The target is a metalloregulator ArsR/SmtB family transcription factor from Cytophagaceae.

Target sequence: MEDEKRVERAAYVLKAVAHPLRIKIIQMLDEHRELNVSTIYKNLNAEQSLISHHLINMRDKGILDIRRSGKNIYYFLVDNAMSEVITCIYKSKVLS

Starting antibody Fv, numbered sequentially along its heavy (H:) and light (L:) chains: VH: QVQLVESGPGRVKPSQTLSLTCTVSGDSISSSRHYWNWIRQPAGKELEWIGRIRSSGKAKYNPSLKSRVTISVDRSKNEFSLTLNSVTAADTAVYFCGRDGPGNALAYWGQGTLVTVSS VL: AIQMTQSPSTLSASVGDRVTITCRASQDTDFLVAWYQQKPGKAPKLLIYDNDKLQSGVPTRFSGSGSGTEFTLTISSLQPDDFASYYCQQGSSILTFGRGTKVEIK

Predicted complex (target, then binder):
Amino acid sequence: MEDEKRVERAAYVLKAVAHPLRIKIIQMLDEHRELNVSTIYKNLNAEQSLISHHLINMRDKGILDIRRSGKNIYYFLVDNAMSEVITCIYKSKVLS
Amino acid sequence: QVQLVESGPGRVKPSQTLSLTCTVSGDSISSSRHYWNWIRQPAGKELEWIGRIRSSGKAKYNPSLKSRVTISVDRSKNEFSLTLNSVTAADTAVYFCGRDGPGNALAYWGQGTLVTVSS
Amino acid sequence: AIQMTQSPSTLSASVGDRVTITCRASQDTDFLVAWYQQKPGKAPKLLIYDNDKLQSGVPTRFSGSGSGTEFTLTISSLQPDDFASYYCQQGSSILTFGRGTKVEIK
Repeated sequence: MEDEKRVERAAYVLKAVAHPLRIKIIQMLDEHRELNVSTIYKNLNAEQSLISHHLINMRDKGILDIRRSGKNIYYFLVDNAMSEVITCIYKSKVLS
Repeated sequence: QVQLVESGPGRVKPSQTLSLTCTVSGDSISSSRHYWNWIRQPAGKELEWIGRIRSSGKAKYNPSLKSRVTISVDRSKNEFSLTLNSVTAADTAVYFCGRDGPGNALAYWGQGTLVTVSS
Repeated sequence: AIQMTQSPSTLSASVGDRVTITCRASQDTDFLVAWYQQKPGKAPKLLIYDNDKLQSGVPTRFSGSGSGTEFTLTISSLQPDDFASYYCQQGSSILTFGRGTKVEIK
């Protein structure tokens, strides 16, 4: 029972990050620790609303969380799991 | 209360390896989302960030030192360590360990340990 | 890496003076700037984080401000305990420190 629920949860989380912009966001947050929405969408040359959608979605799924400091909201990775998954994929010959 | 204490030899010969350990109390490295840092300061000179490590063992280093530096974590001992290869007199400094917090600010520092590189 | 250019390198001031120290970042820091005080033979002490947030236990005469690439530490009325070196630090990427400002009596 617990093992089946873990497999379903893992699949759910992997599906959540299976998007080019989400992969790029995760890589940025791994490099920079935490960033606000403005910095993310400007660096990715993407629309603010699109980036906000991806950030909120990943936060709702527990991949990202926020820190509030005055008017500023900073997104960060909850842990290093997803960035390590991406790193492993990038080392694969499938991508070469 | 969180405390960090550096330990290791006070003297290292040129071309050898500098090794330091930071012992952490009042917090658990294994369950922490903090980054664990090494910083150094040559006498009368500026602070230089060496690198940091997470509980997972994933580390990031100052590009100027990257080829010579390794940081590692021992979760069972609640410690993290610095290894700096091929040292020269330029590596003589006070070495600090530190724990980060909001904004990557370092609210907790060890008292520092002087490492002298000499024959 | 983001460079932090800190000025002045040395500052002479009297008790009661308003002291201002500046750091300029080579790139946007996303307000992730900290300020430290260091006395000889001691580890740095965090004063300000997130540009303008006062660390717990730090006197209110210390304040931080700035945006984009330019940041300032202000001591509104210098006290005898405030003669020390001060460092800015950015944490938007890898950590980098300014070269420091020594605040001396005179």

Every structure here is modelled and every binding outcome predicted, with nothing measured.

## Variant 1

Problem: Would you expect H:p.Arg33Ala with L:p.Asp50Ile to loosen the binder's hold?

Solution: Yes, the predicted hold loosens greatly. Isoleucine cannot replace CDR-L2 Asp50's salt bridge to target Arg67 or hydrogen bond to Ser69, while CDR-H1 Arg33 only grazed the target. No reliable pose emerges, and either mutation could be responsible.

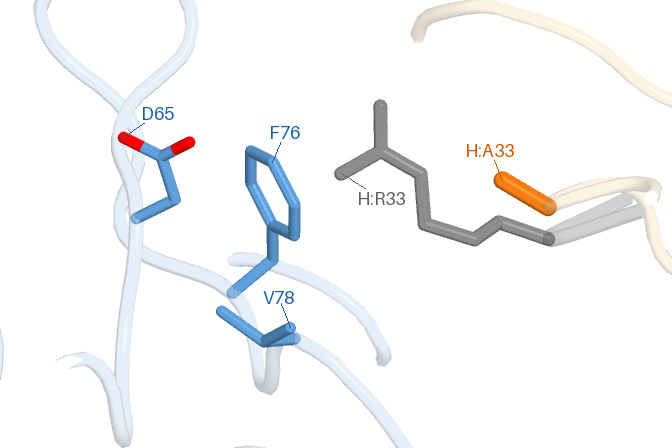
H:p.Arg33Ala overlaid on the earlier pose near target Phe76 and Val78, with the old side chain gray, the new orange and target residues blue. Throughout, dashed lines are the polar contacts of just the one model drawn; some don't hold up in repeat predictions, and the text doesn't count them.

## Variant 2

Problem: After L:p.Asp50Glu and L:p.Ser93Gly, does binding go down?

Solution: Yes, predicted binding goes down, and the pose is uncertain. Glutamate keeps the charge but may be too long to fit target Arg67 and Ser69. CDR-L3 Ser93 only brushed target His32, though glycine could slacken its loop.

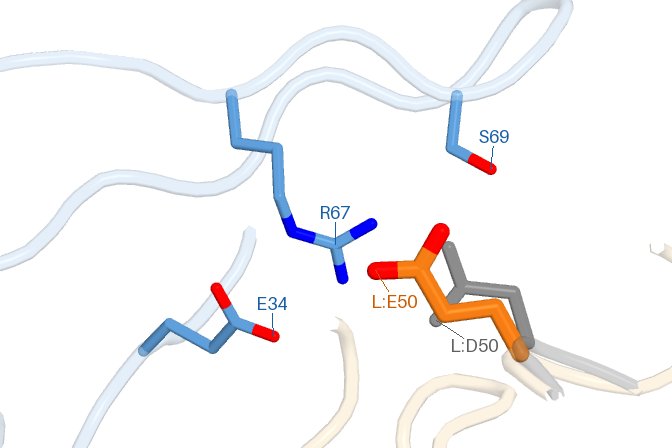
L:p.Asp50Glu overlaid on the earlier pose near target Glu34, Arg67 and Ser69.

## Variant 3

Problem: Could H:p.Arg33Phe, H:p.Tyr35Glu, L:p.Leu32Gln and L:p.Asp50Leu cost the binder some grip?

Solution: Yes, the modelled grip loosens sharply, leaving no dependable pose. Polar side chains replace H:Tyr35 and L:Leu32, which rested against target Arg33 and Tyr74 respectively, and L:Leu50 cannot form a salt bridge. Any of these may contribute.

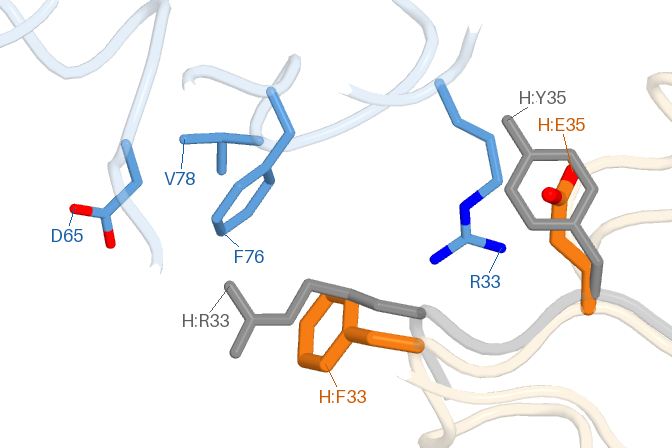
H:p.Arg33Phe and H:p.Tyr35Glu overlaid on the earlier pose near target Arg33 and Phe76.

## Variant 4

Problem: Is H:p.Tyr35Phe worth making?

Solution: Probably, yes. A gain in binding is predicted, and this becomes the working design. The CDR-H1 ring still lies against target Arg33, while H:Ser32 and H:His34 gain hydrogen bonds to target Asn80 and Arg33 respectively. Dropping the hydroxyl may let the loop settle closer.

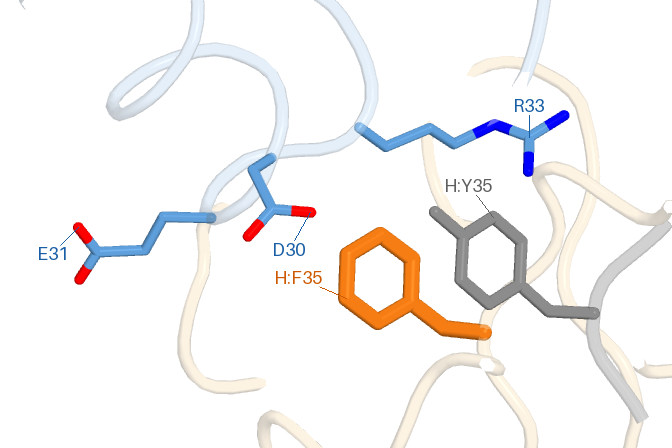
H:p.Tyr35Phe beside target Asp30, Glu31 and Arg33.

## Variant 5

Problem: Would you expect H:p.Ser55Gly, H:p.Lys58Glu, H:p.Lys60Met and H:p.Pro102Arg to loosen the hold?

Solution: Yes, it is predicted to loosen severely, with no trustworthy pose. CDR-H2 gives up the groups that bonded to target Asn80 and Glu31. Repulsion may add to this, since H:Glu58 would approach target Asp30 and Glu31, and H:Arg102 would face target Arg67.

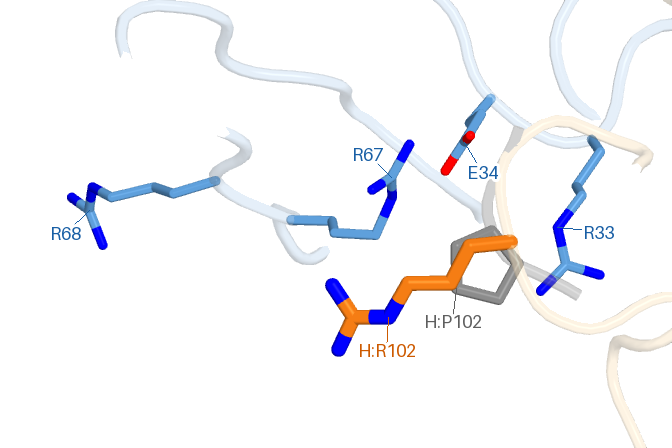
H:p.Pro102Arg overlaid on the earlier pose near target Glu34 and Arg67.

## Variant 6

Problem: Does binding fall after H:p.Ser31Asn and L:p.Asp30Gly?

Solution: No, computed binding rises instead, and both mutations are kept. In CDR-L1, glycine trades a hydrogen bond to target Asn36 for one from its backbone to Tyr74. Heavy position 31 makes no lasting contact either way. Elsewhere, H:Asn104 gains a hydrogen bond while H:Ser32 and H:His34 lose theirs, so the contacts do not clearly explain the gain.

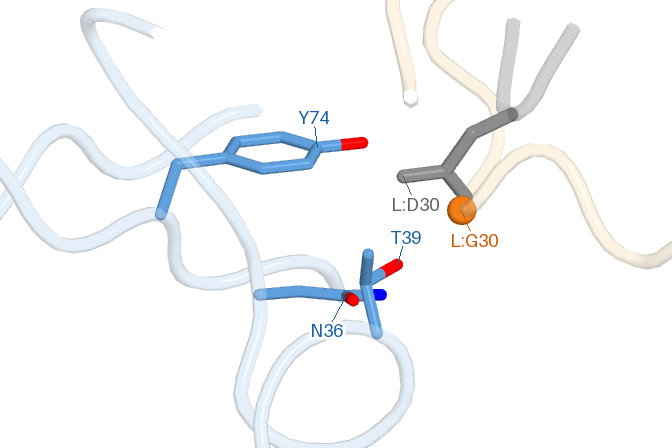
L:p.Asp30Gly beside target Asn36, Thr39 and Tyr74.

## Variant 7

Problem: Could H:p.Arg33Leu weaken the grip?

Solution: Yes, the predicted grip weakens greatly. The CDR-H1 arginine only skimmed target Arg33, whereas leucine sits against target Val78 and Asp79. These contacts do not explain the loss, though positive charge may matter near this acidic surface.

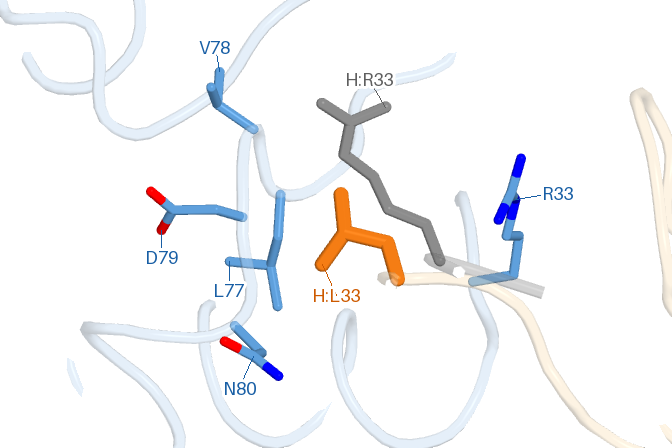
H:p.Arg33Leu beside target Arg33, Val78 and Asp79.

## Variant 8

Problem: Consider H:p.Arg33Met, H:p.Arg52His, H:p.Pro102Asp and H:p.Gly103Tyr. Are they worthwhile?

Solution: Probably not; binding is predicted to fall steeply, and placement is unreliable. Histidine is probably too short for H:Arg52's hydrogen bonds to target Glu31 and His32. Replacing proline and glycine may also reshape CDR-H3 where it met target Arg67 and Glu34.

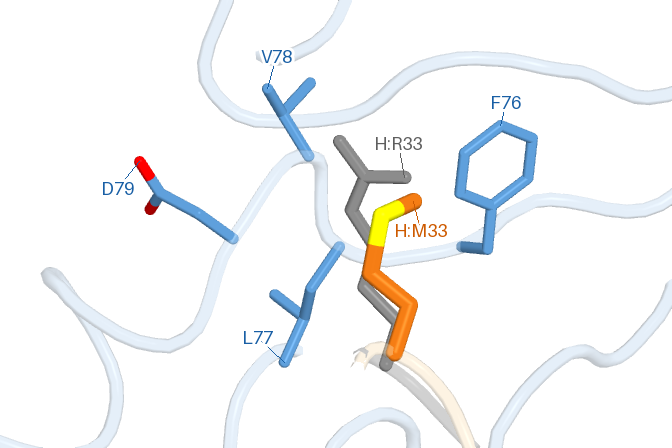
H:p.Arg33Met overlaid on the earlier pose near target Phe76, Val78 and Asp79.

## Variant 9

Problem: Would you expect H:p.Ser32Thr, H:p.Phe35Met, H:p.Arg54Phe and H:p.Asn104Trp to loosen the hold?

Solution: Yes, the computed hold is far looser, without a credible pose. Phenylalanine cannot reproduce H:Arg54's salt bridge to target Asp30 or hydrogen bond to Asn80. Around target Arg33, losing the H:Phe35 ring and adding bulky tryptophan may spoil the fit.

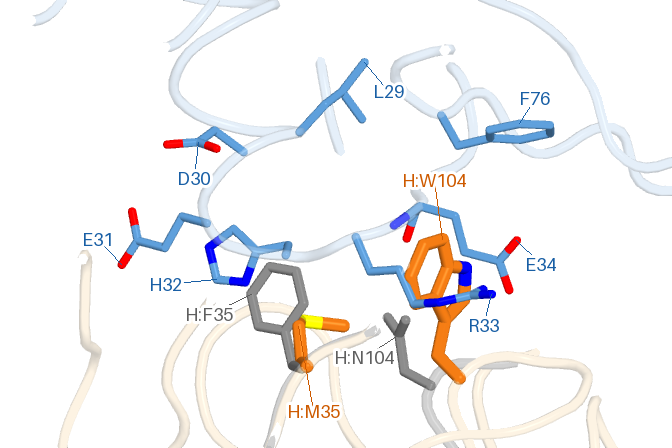
H:p.Asn104Trp and H:p.Phe35Met overlaid on the earlier pose near target His32, Arg33 and Glu34.

## Variant 10

Problem: After H:p.His34Trp, H:p.Asp100Gln, H:p.Gly101Glu and H:p.Pro102Tyr, does binding go down?

Solution: Yes, modelled binding drops a long way, and the pose is unresolved. Neutral glutamine cannot keep H:Asp100's salt bridge to target Arg33. Larger neighbours may also crowd CDR-H3, where the H:Gly101 backbone bonded to that same arginine.

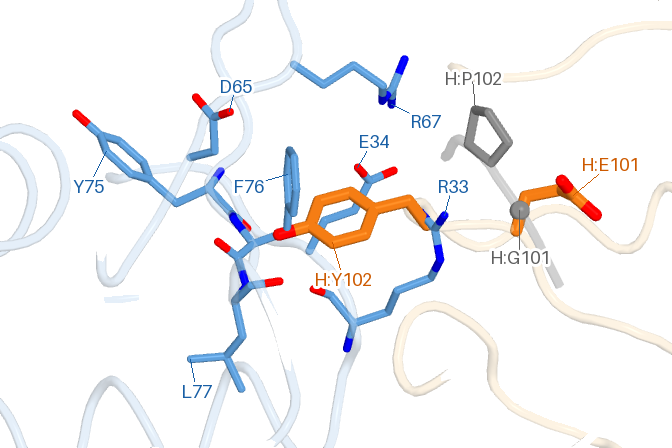
H:p.Pro102Tyr and H:p.Gly101Glu overlaid on the earlier pose near target Arg33 and Arg67.

## Variant 11

Problem: Could L:p.Asp28Trp cost some grip?

Solution: Yes, the grip is expected to loosen greatly. This CDR-L1 aspartate formed a hydrogen bond with target Ser38 and a salt bridge with Lys42. Tryptophan merely leans on the lysine, suggesting that bulk cannot substitute for those polar bonds.

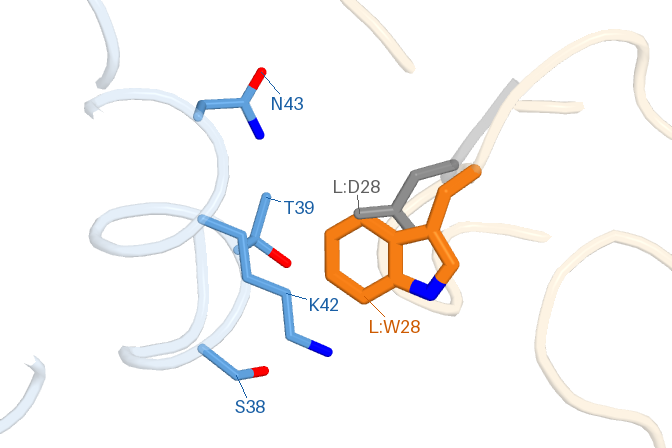
L:p.Asp28Trp near target Ser38 and Lys42, with the old binder overlaid on the new pose.

## Variant 12

Problem: Are H:p.Phe35His, H:p.Ser56Gly, H:p.Gly103Phe and L:p.Asp28Ser worth making?

Solution: Probably not; a large loss is predicted, with no convincing pose. Serine lacks the charge that paired with target Lys42, and histidine may cover target Arg33 less well. Phenylalanine could strain CDR-H3 where glycine's backbone bonded to target Glu34.

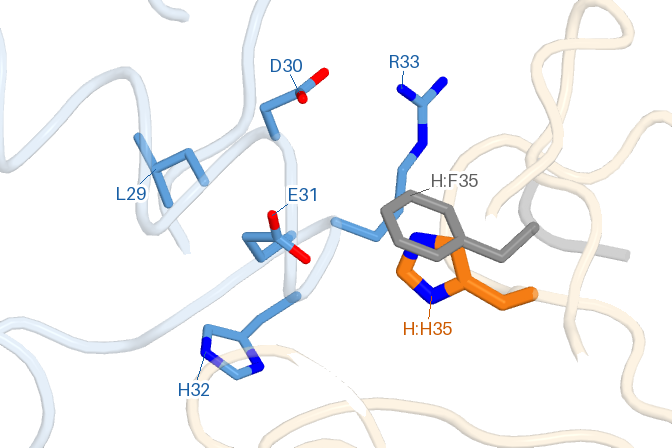
H:p.Phe35His beside target Asp30, Glu31 and Arg33.

## Variant 13

Problem: Would you expect H:p.Asp100Gly with H:p.Gly101Tyr to loosen the hold?

Solution: Yes, the predicted hold loosens drastically, and the binder cannot be placed reliably. Both original CDR-H3 residues engaged target Arg33. Removing the salt-bridging carboxylate while enlarging its neighbour probably dismantles that site.

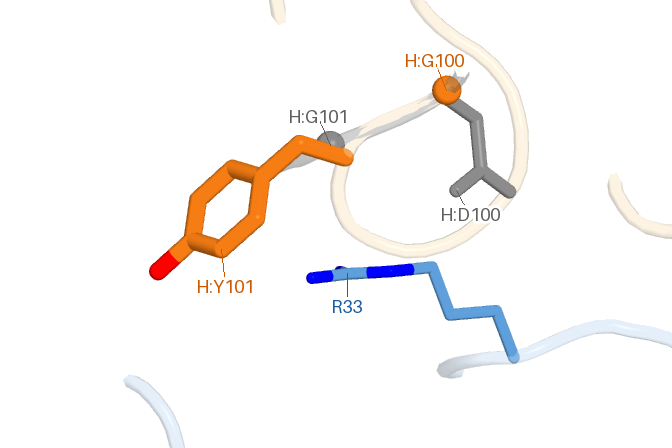
H:p.Gly101Tyr and H:p.Asp100Gly overlaid on the earlier pose near target Arg33.

## Variant 14

Problem: Does binding drop after L:p.Thr29Asn and L:p.Gly30Asp?

Solution: No, predicted binding goes up, and both enter the working design. L:Asn29 grazes target Thr39, where threonine had no stable contact. The restored aspartate swaps glycine's bond to target Tyr74 for faint contacts with Asn36, Ser38 and Thr39. The benefit may be indirect: H:His34, H:Arg54 and L:Ser92 gain hydrogen bonds, although H:Asn104 loses one.

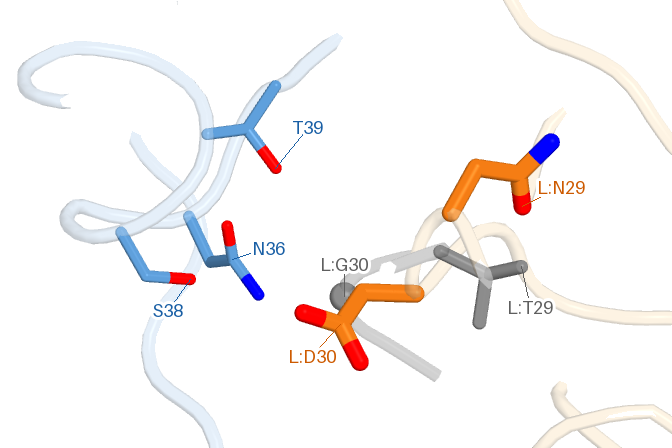
L:p.Gly30Asp and L:p.Thr29Asn beside target Asn36, Ser38 and Thr39.

## Variant 15

Problem: Could H:p.Ser32Met, H:p.Arg33Lys, H:p.Lys58Arg and H:p.Gly103Leu weaken the grip?

Solution: Yes, the modelled grip weakens. H:Met32 gains packing around target Asn80, H:Arg58 bridges to target Asp30 and Glu84, and H:Leu103 meets target Arg67 and Phe76. However, the pose shifts, H:His34 and H:Arg54 lose hydrogen bonds, and H:Arg52 nears the like-charged target Arg33. These costs may outweigh the additions.

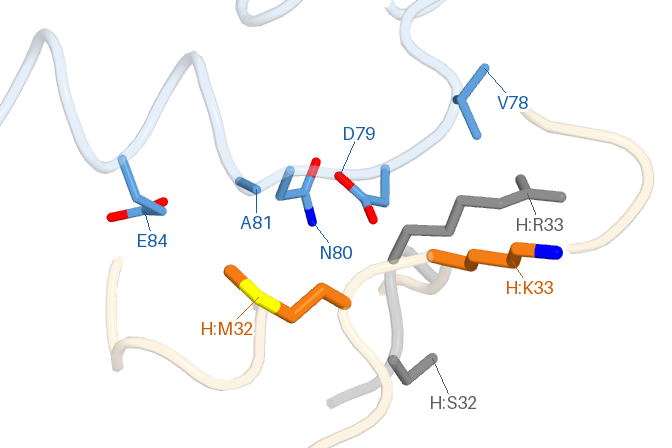
H:p.Ser32Met and H:p.Arg33Lys near target Asp79 and Asn80, with the old binder overlaid on the new pose.

## Variant 16

Problem: Is L:p.Asp30Asn worthwhile?

Solution: Not for binding; essentially no change is expected, so aspartate stays. Asparagine turns a faint contact with target Ser38 into a hydrogen bond. Other contacts appear too, but CDR-H3 loses backbone bonds to target Arg33 and Glu34, so the effects may cancel.

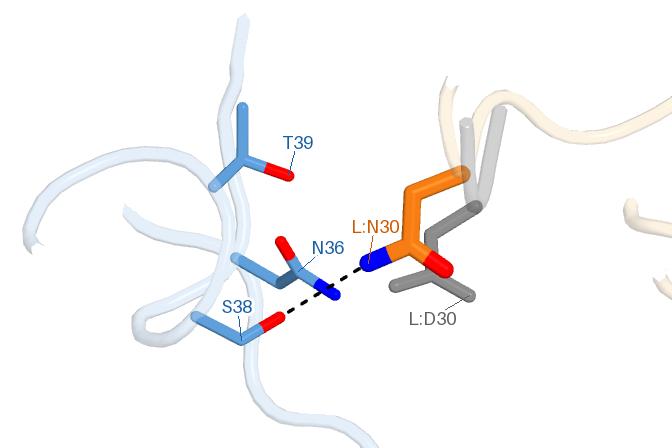
L:p.Asp30Asn beside target Asn36, Ser38 and Thr39.

## Variant 17

Problem: Would you expect H:p.Ser30Arg, H:p.Ser56Tyr, H:p.Lys60Arg and L:p.Asn29Glu to loosen the hold?

Solution: No, the predicted hold tightens, and all four are kept. Where serine hardly reached the target, CDR-H2 Tyr56 hydrogen-bonds to target Asp30 and lies along helical Asn80, Ser83, Glu84 and Thr87. H:Arg60 preserves the salt bridge to target Glu31, and H:Arg52 adds another. H:Arg30 and L:Glu29 make no lasting contact. The tyrosine plausibly helps, but its effect is not isolated.

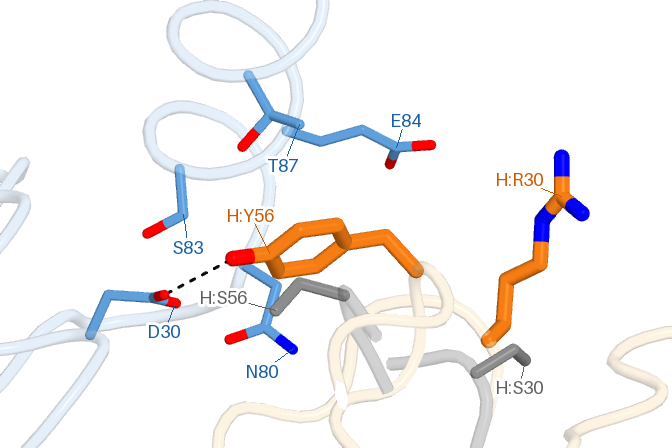
H:p.Ser56Tyr and H:p.Ser30Arg with target Asp30, Asn80, Ser83, Glu84 and Thr87.

## What the predictions favor

Variant 17 is the best design overall, with far better predicted binding than the start. It carries H:p.Ser30Arg, H:p.Ser31Asn, H:p.Tyr35Phe, H:p.Ser56Tyr, H:p.Lys60Arg and L:p.Thr29Glu.

Final sequence: VH: QVQLVESGPGRVKPSQTLSLTCTVSGDSIRNSRHFWNWIRQPAGKELEWIGRIRSYGKARYNPSLKSRVTISVDRSKNEFSLTLNSVTAADTAVYFCGRDGPGNALAYWGQGTLVTVSS VL: AIQMTQSPSTLSASVGDRVTITCRASQDEDFLVAWYQQKPGKAPKLLIYDNDKLQSGVPTRFSGSGSGTEFTLTISSLQPDDFASYYCQQGSSILTFGRGTKVEIK

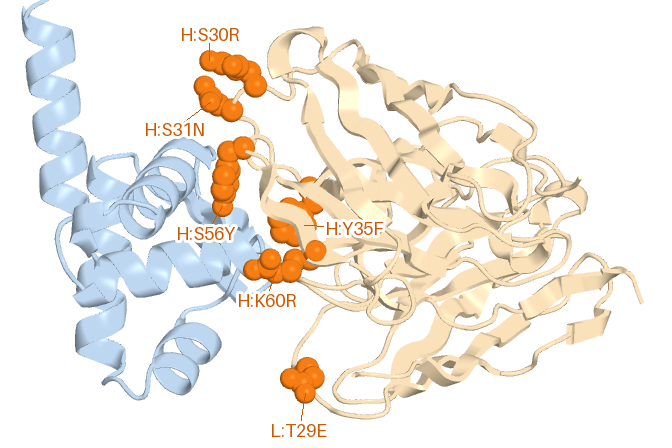
The final complex, with the target pale blue, the binder pale orange and side chains that differ from the start as orange spheres.

The predictions favor positive side chains at heavy positions 52, 54, 58 and 60, facing target Asp30 and Glu31. They favor surrounding target Arg33 with acidic H:Asp100, aromatic H:Phe35 and compact H:Asn104, while H:Tyr56 offers a ring to the nearby helix. On the light chain, aspartates at 28 and 50 appear to suit target Lys42 and Arg67, L:Leu32 covers target Tyr74, and position 30 is comparatively tolerant.

The clearest things to avoid are leucine at heavy position 33 and tryptophan at light position 28, each predicted to be very costly alone. Grouped mutations also suggest preserving the salt bridges and the Gly-Pro-Gly stretch at heavy positions 101 to 103. Added packing seems to help only when the existing polar network largely survives.